# Reshaping a minibinder against XerD

The binder covers a patch of the site-specific recombinase XerD where helices and loops present arginines alongside aromatic and small polar side chains. It is a 71-residue minibinder that meets this surface with two helices. All structures and outcomes here are computed, and none comes from an assay.

Target sequence: MTTSIIPAGSVSPLRQRLIADMTMRRFSAETQRNYLRDVGRLASFLGRSPDTASVEDLRRFQIALQEAGLGVPTMNAIVSALRFFFVHTIDRPDLARKLVRLRYPRSLPDVLSPDEVRRLLCKTACNDGPLGGV

Starting binder: GVTLGDLQQQLDPIAHDAEDMKEEIEEALESDISDEEARELVEEIREFVEHIRYQFDRFERSLARYERQLQ

Predicted starting complex, target first:
């Protein structure tokens, strides 16, 4: 009996582990698909298996995503997927901690932009001193 | 239009992101982290809170659209 054939490249051991980890935590099929896609983005960026990523690779990856014009919500969702992969699938929480979530545009930083400062000052001036509040 | 399935799918990542942060805090509690590491963790928690707020705001908008469809 010699007909046992396993298709080459159909599912890598690493991808199978990631799927198992998500399944054990009852991730929906849609969330699993999104996480697989997002880990796949890292693999494509590296040109090699995503478990070989270094801290510098992750930094360059996040910069590349920003330069490609991805919005903050999308970039932060990718961070969620990669953090799960690094923590649960390959046991590299040190790498997960190096991923940066971006601040959302509607969260004010400690420093206002020049346009925001100008608008605040214009509001005060636009209240026109002699009749302000009156 | 917006379905209950859409609402469920929007909640899914919220639940997983919250569990991820909880697990990170549990690990920190087990690890006797330094003050510097604690300050870094606080910054990560603040970023997490902003991320969760965005996700819930999106969910609330979808919920409002679903409610309008029921009228």
């Amino acid at each position: 009996m010699t007909t046992s054939i396993i298709p080459a490249g159909s599912v890598s051991p690493l991808r199978q582990r990631l799927i198992a980890d998500m399944t054990m935590r009852r991730f929906s099929a849609e969330t699993q698909r999104n996480y697989l896609r997002d880990v796949g983005r890292l693999a494509s960026f590296l040109g090699r298996s995503p478990d070989t990523a270094s801290v510098e690779d992750l930094r360059r990856f996040q910069i590349a995503l920003q330069e490609a014009g991805l919005g903050v919500p999308t970039m932060n969702a990718i961070v969620s997927a990669l953090r799960f992969f690094f923590v649960h699938t390959i046991d590299r929480p040190d790498l997960a901690r190096k991923l940066v979530r971006l601040r959302y545009p509607r969260s004010l930083p400690d420093v206002l932009s020049p346009d925001e400062v100008r608008r605040l000052l214009c509001k005060t001036a636009c209240n026109d001193g002699p009749l302000g509040g009156v | 239009g917006v379905t209950l399935g859409d609402l469920q799918q929007q909640l899914d990542p919220i639940a997983h992101d919250a569990e991820d942060m909880k697990e990170e805090i549990e690990e920190a509690l087990e690890s006797d982290i330094s003050d510097e590491e604690a300050r870094e963790l606080v910054e990560e928690i603040r970023e997490f809170v902003e991320h969760i707020r965005y996700q819930f705001d999106r969910f609330e908008r979808s919920l409002a659209r679903y409610e309008r469809q029921l009228q």

Each round makes one replacement in the current lead, the best binder so far.

## Round 1: tyrosine 54 to leucine

Where does the tyrosine 54 to leucine variant land relative to the starting design?

Prediction: Far below it. On the binder's second helix, Tyr54 rests against the target's Pro73 and Tyr104. With leucine, the binder cannot be placed reliably. Flat rings stack well against proline and other aromatics, which a branched side chain probably cannot imitate.

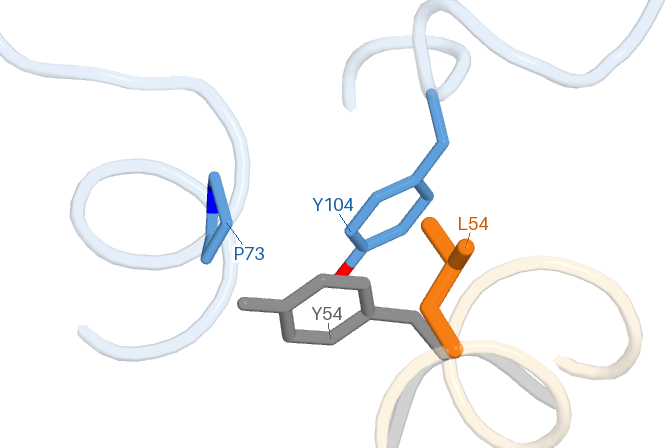
Tyrosine 54 (gray) to leucine (orange), overlaid on the earlier pose, with target Pro73 and Tyr104 (blue). The close-ups each come from a single predicted structure, whose polar contacts are dashed; only those that persist from model to model count as bonds in the text.

## Round 2: glutamine 9 to arginine

Is the effect of glutamine 9 to arginine on affinity positive, negative, or null?

Prediction: Negative. Gln9, on the first helix, touches the target's Glu30. Arginine could in principle pair with that acid, but the variant has no dependable pose, so contacts cannot explain the loss.

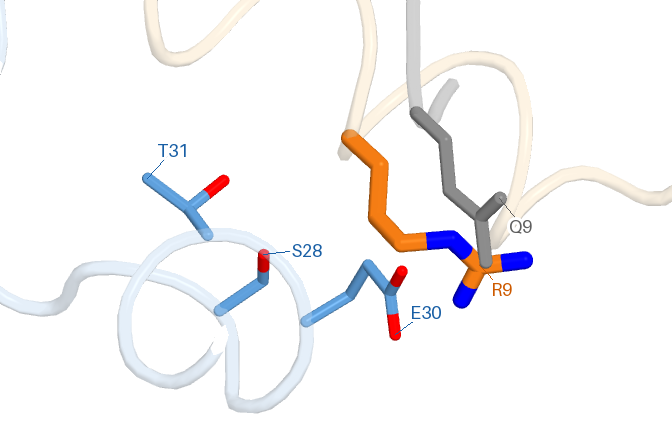
Glutamine 9 to arginine, with target Ser28, Glu30 and Thr31.

## Round 3: histidine 51 to tryptophan

Would histidine 51 to tryptophan hurt how this binder sticks?

Prediction: Yes, it is expected to hurt. His51, on the second helix, sits against the target's Asn76, Arg101 and Tyr104, hydrogen-bonding to the last. Tryptophan leaves the pose uncertain and may be too bulky here.

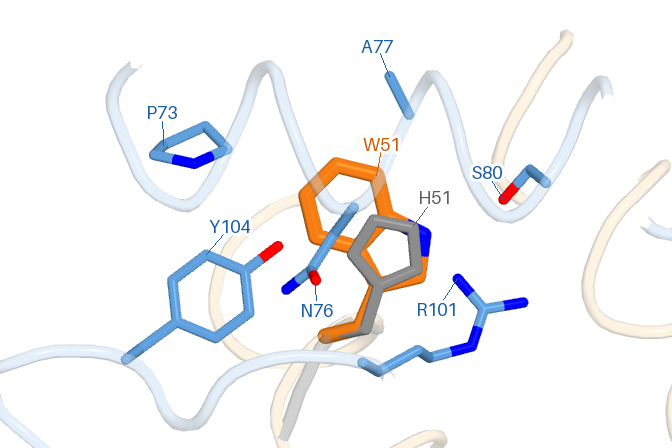
Histidine 51 to tryptophan, overlaid on the earlier pose, near target Asn76, Arg101 and Tyr104.

## Round 4: arginine 53 to aspartate

Could arginine 53 to aspartate give the binder a tighter hold?

Prediction: No, the modelled hold stays similar. Neither side chain at this second-helix position keeps steady contact with the target, which likely explains why reversing the charge matters little.

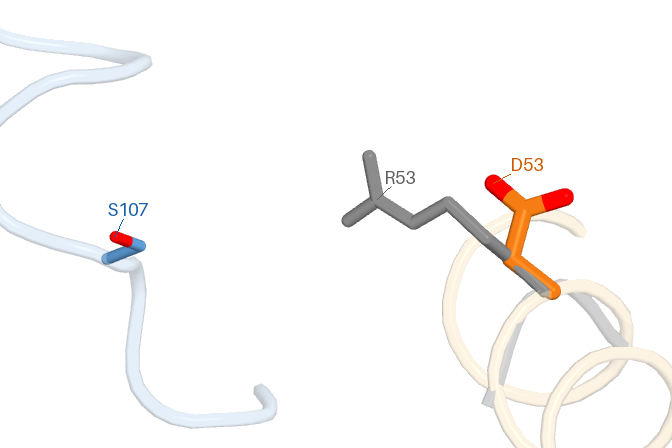
Arginine 53 to aspartate, with target Ser107.

## Round 5: glutamate 47 to glutamine

Is the glutamate 47 to glutamine variant a poorer binder than the current lead?

Prediction: No, an equivalent binder. Glu47, on the second helix, leans on the target's Arg101. Glutamine keeps that contact, reaches Arg103 and hydrogen-bonds to the Arg101 backbone, without evident benefit. The starting design remains the lead.

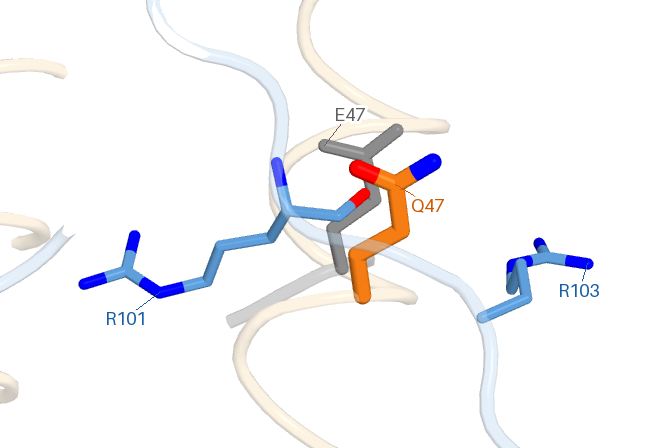
Glutamate 47 to glutamine, with target Arg101 and Arg103.

## Round 6: histidine 16 to tryptophan

Where does the histidine 16 to tryptophan variant land relative to the current lead?

Prediction: Far above it. His16, on the first helix, touches only the target's Phe27. Tryptophan instead nestles among Tyr35, Ser80, Arg83, Phe84, Val87 and His88, and hydrogen-bonds to the Ser80 backbone. It appears to fill a largely hydrophobic pocket that histidine leaves unused.

The binder's Asp12 also settles against Phe27 and Thr31, while its Glu23 loses a hydrogen bond to His88. This variant becomes the lead.

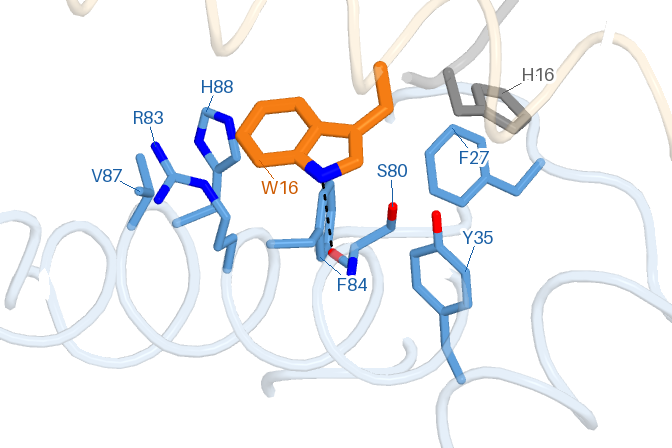
Histidine 16 to tryptophan, with target Phe27, Tyr35, Ser80, Arg83, Phe84, Val87 and His88.

## Round 7: tyrosine 54 to isoleucine

Is the effect of tyrosine 54 to isoleucine on affinity positive, negative, or null?

Prediction: Strongly negative. Isoleucine still touches the target's Tyr104 but misses Pro73. The binder's Glu50 loses its bonds to Arg103 and the Tyr104 backbone, although its Glu47 now pairs with Arg103. As with leucine, hydrophobicity alone seems a poor substitute for the ring.

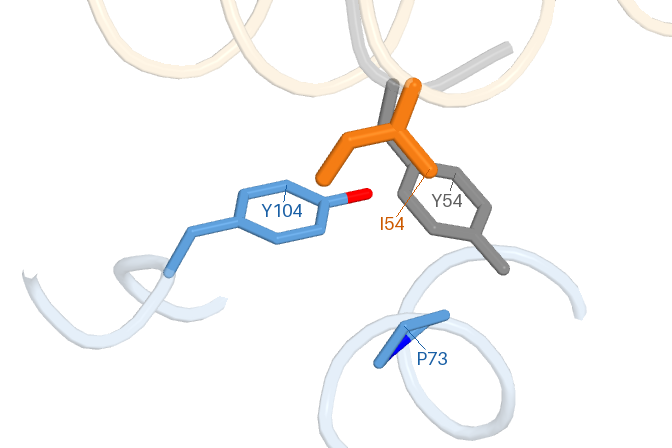
Tyrosine 54 to isoleucine, with target Pro73 and Tyr104.

## Round 8: glutamine 9 to serine

Would glutamine 9 to serine hurt how this binder sticks?

Prediction: No, it should actually help. Serine preserves glutamine's contact with the target's Glu30 and its backbone hydrogen bond to Thr31, then adds hydrogen bonds to Ser28 and Glu30. The binder's Gln8 also reaches Ser28 and the Arg26 backbone. A short polar side chain may let the helix sit more snugly here. Ser9 joins Trp16 in the lead.

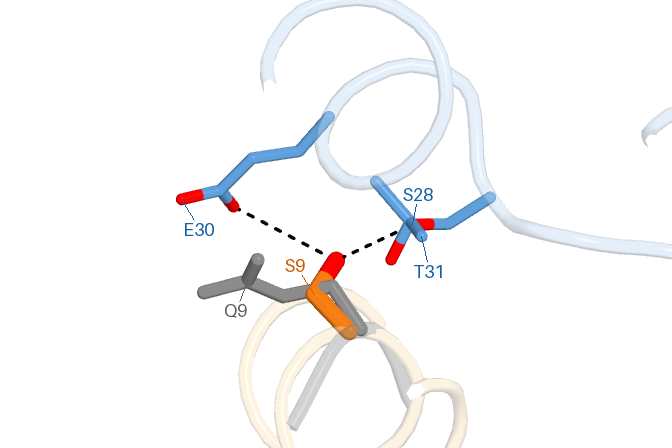
Glutamine 9 to serine, the old binder overlaid on the new pose, with target Ser28, Glu30 and Thr31.

## Round 9: histidine 51 to glutamine

Could histidine 51 to glutamine give the binder a tighter hold?

Prediction: No, a looser hold is expected. Glutamine keeps the hydrogen bond to the target's Tyr104 and adds one to Asn76, but lacks histidine's close fit against Asn76. The binder's Glu47 and Glu50 also lose packing against Arg101 and Tyr104, respectively. Taken with round 3, this suggests a compact ring fits best.

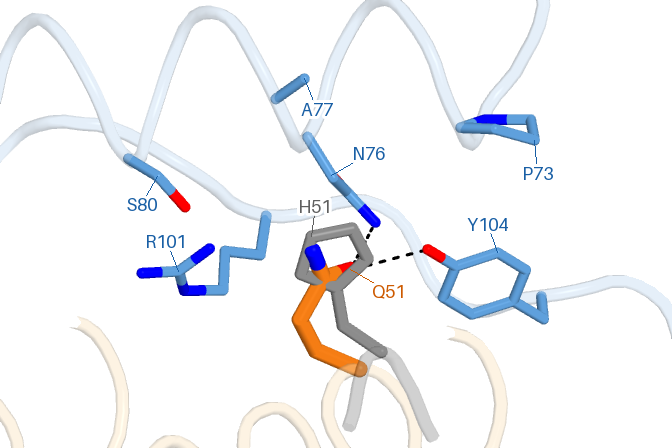
Histidine 51 to glutamine, near target Asn76, Arg101 and Tyr104.

## Round 10: aspartate 17 to glutamate

Is the aspartate 17 to glutamate variant a poorer binder than the current lead?

Prediction: Yes, a poorer binder. At this first-helix position, both acids hydrogen-bond to the target's Ser80 and form a salt bridge with Arg101. However, the binder's neighboring Trp16 shifts toward Phe27, losing Val87 and its bond to the Ser80 backbone. The extra methylene may unsettle the fit in the pocket.

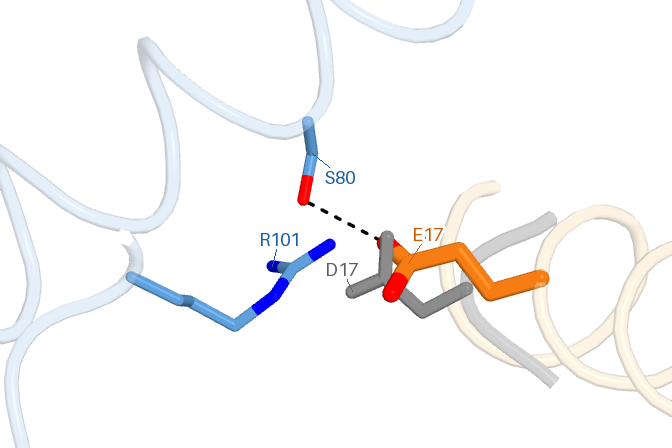
Aspartate 17 to glutamate, with target Ser80 and Arg101.

## Round 11: tryptophan 16 to phenylalanine

Where does the tryptophan 16 to phenylalanine variant land relative to the current lead?

Prediction: Below it. Phenylalanine retains the target's Ser80, Arg83, Phe84 and His88 but no longer reaches Tyr35 or Val87. It also has no ring NH to offer the Ser80 backbone. Both losses plausibly contribute.

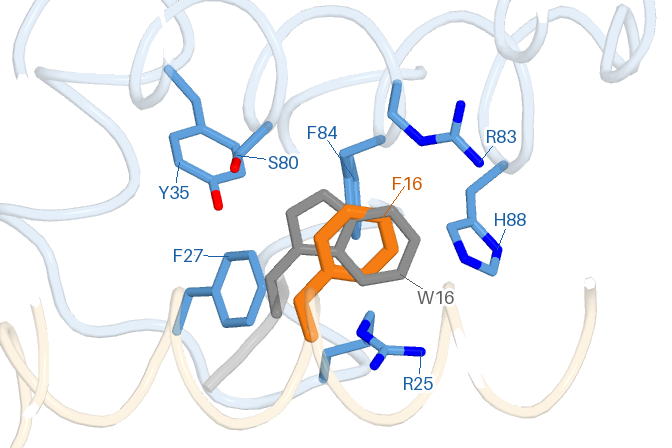
Tryptophan 16 to phenylalanine, near target Tyr35, Ser80, Arg83, Phe84 and His88.

## Round 12: aspartate 20 to asparagine

Is the effect of aspartate 20 to asparagine on affinity positive, negative, or null?

Prediction: Essentially null. On the first helix, Asp20's salt bridge with the target's Arg83 becomes a hydrogen bond. A neutral polar partner appears sufficient, and the lead keeps aspartate.

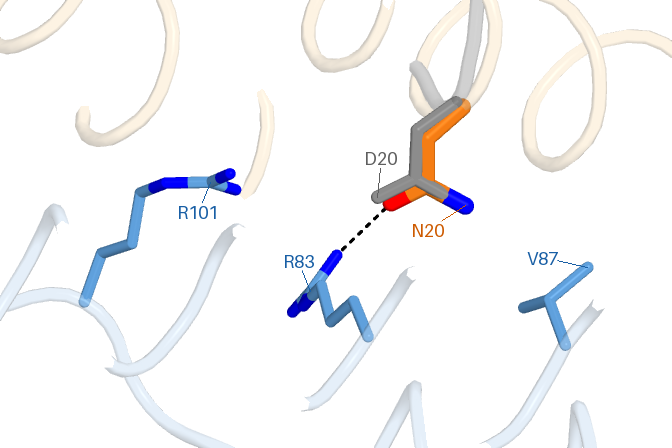
Aspartate 20 to asparagine, with target Arg83, Val87 and Arg101.

## Round 13: glutamate 47 to glutamine

Would glutamate 47 to glutamine hurt binding now that the lead carries Ser9 and Trp16?

Prediction: No, likely no real effect. Both side chains lie against the target's Arg101 and Arg103. Glutamine again adds a hydrogen bond to the Arg101 backbone, and again is not adopted.

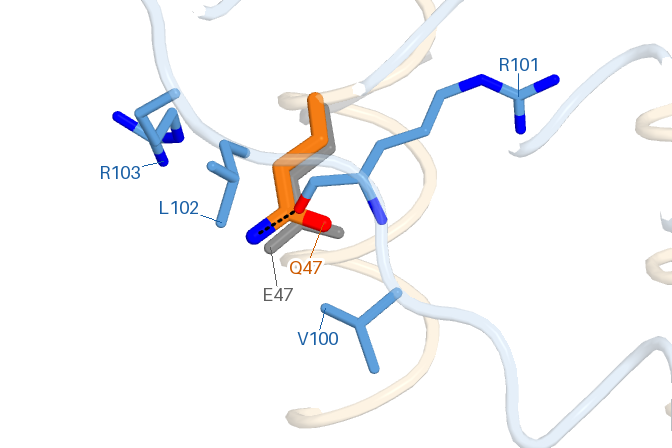
Glutamate 47 to glutamine, with target Val100, Arg101, Leu102 and Arg103.

## Round 14: tryptophan 16 to tyrosine

Could tryptophan 16 to tyrosine give the binder a tighter hold?

Prediction: No, the modelled hold is looser. Tyrosine touches the target's Phe27, Phe84 and His88 and hydrogen-bonds to His88, but gives up Tyr35, Ser80, Arg83 and Val87. Like histidine and phenylalanine, it seems too small to span the pocket.

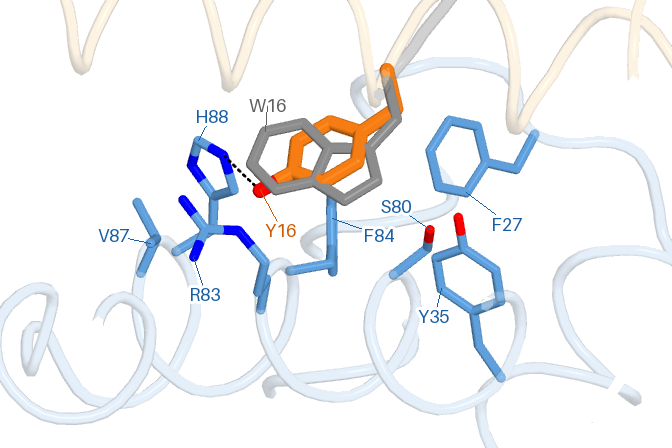
Tryptophan 16 to tyrosine, near target Phe27, Ser80, Phe84 and His88.

## Round 15: aspartate 17 to tryptophan

Is the aspartate 17 to tryptophan variant a poorer binder than the current lead?

Prediction: Yes, a much poorer binder. Tryptophan removes the acid that engages the target's Ser80 and Arg101, and no trustworthy pose emerges. Since glutamate also falls short, size probably matters here, perhaps along with charge.

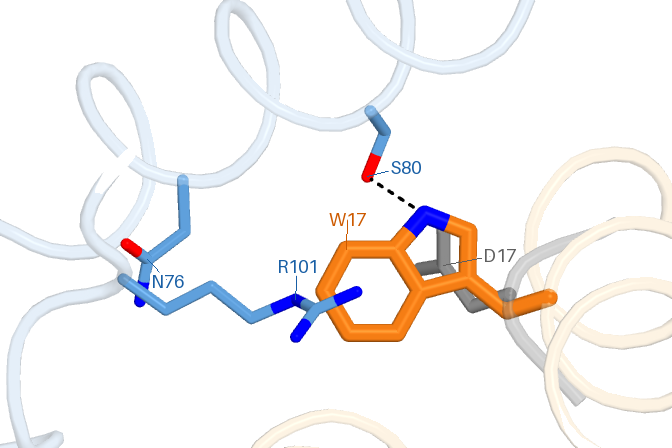
Aspartate 17 to tryptophan, with target Asn76, Ser80 and Arg101.

## Round 16: glutamate 47 to serine

Where does the glutamate 47 to serine variant land relative to the current lead?

Prediction: Above it. Serine stays against the target's Arg101 and hydrogen-bonds to its backbone, while releasing Arg103. Elsewhere, the binder's Asp20 pairs with Arg101, its Arg46 meets Arg103 and its His51 reaches Pro73.

Glutamine makes the same backbone bond without a gain, so serine's small size may be what helps, perhaps by making room for these other contacts. This variant becomes the lead.

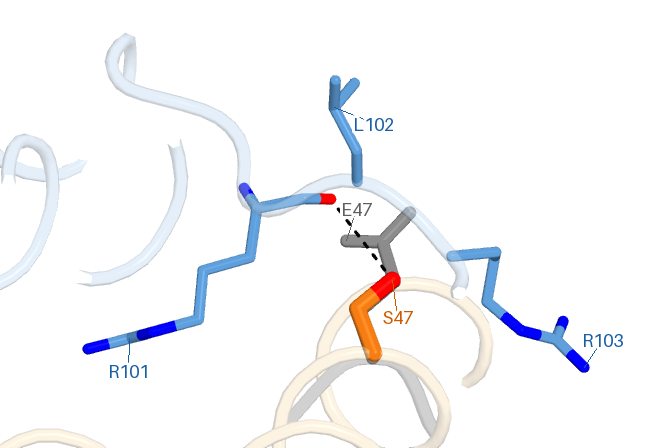
Glutamate 47 to serine, with target Arg101, Leu102 and Arg103.

## The resulting design

The best design carries Ser9, Trp16 and Ser47. It is predicted to bind far better than the start, with a confidently modelled interface.

Final binder: GVTLGDLQSQLDPIAWDAEDMKEEIEEALESDISDEEARELVEEIRSFVEHIRYQFDRFERSLARYERQLQ

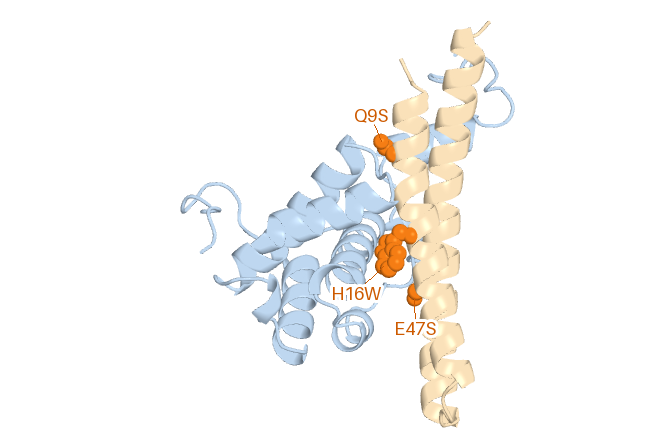
The whole complex, with the target pale blue, the binder pale orange and the changed side chains as orange spheres.

## What this target wants

The predictions favor tryptophan at binder position 16, filling the target pocket around Tyr35, Phe84 and Val87 and bonding to the Ser80 backbone. They also favor Tyr54 and His51 against the target's Pro73 and Tyr104.

Short polar side chains do best at binder positions 9, 17 and 47: serine beside the target's Ser28 and Glu30, aspartate between Ser80 and Arg101, and serine against the Arg101 backbone. The binder's Glu19, Glu24, Glu43 and Glu50 pair with target arginines, though their value is untested. Position 20 tolerates asparagine, and position 53 a reversed charge.

The computed outcomes argue against smaller rings at 16, leucine or isoleucine at 54, tryptophan or glutamine at 51, arginine at 9, and anything longer than aspartate at 17.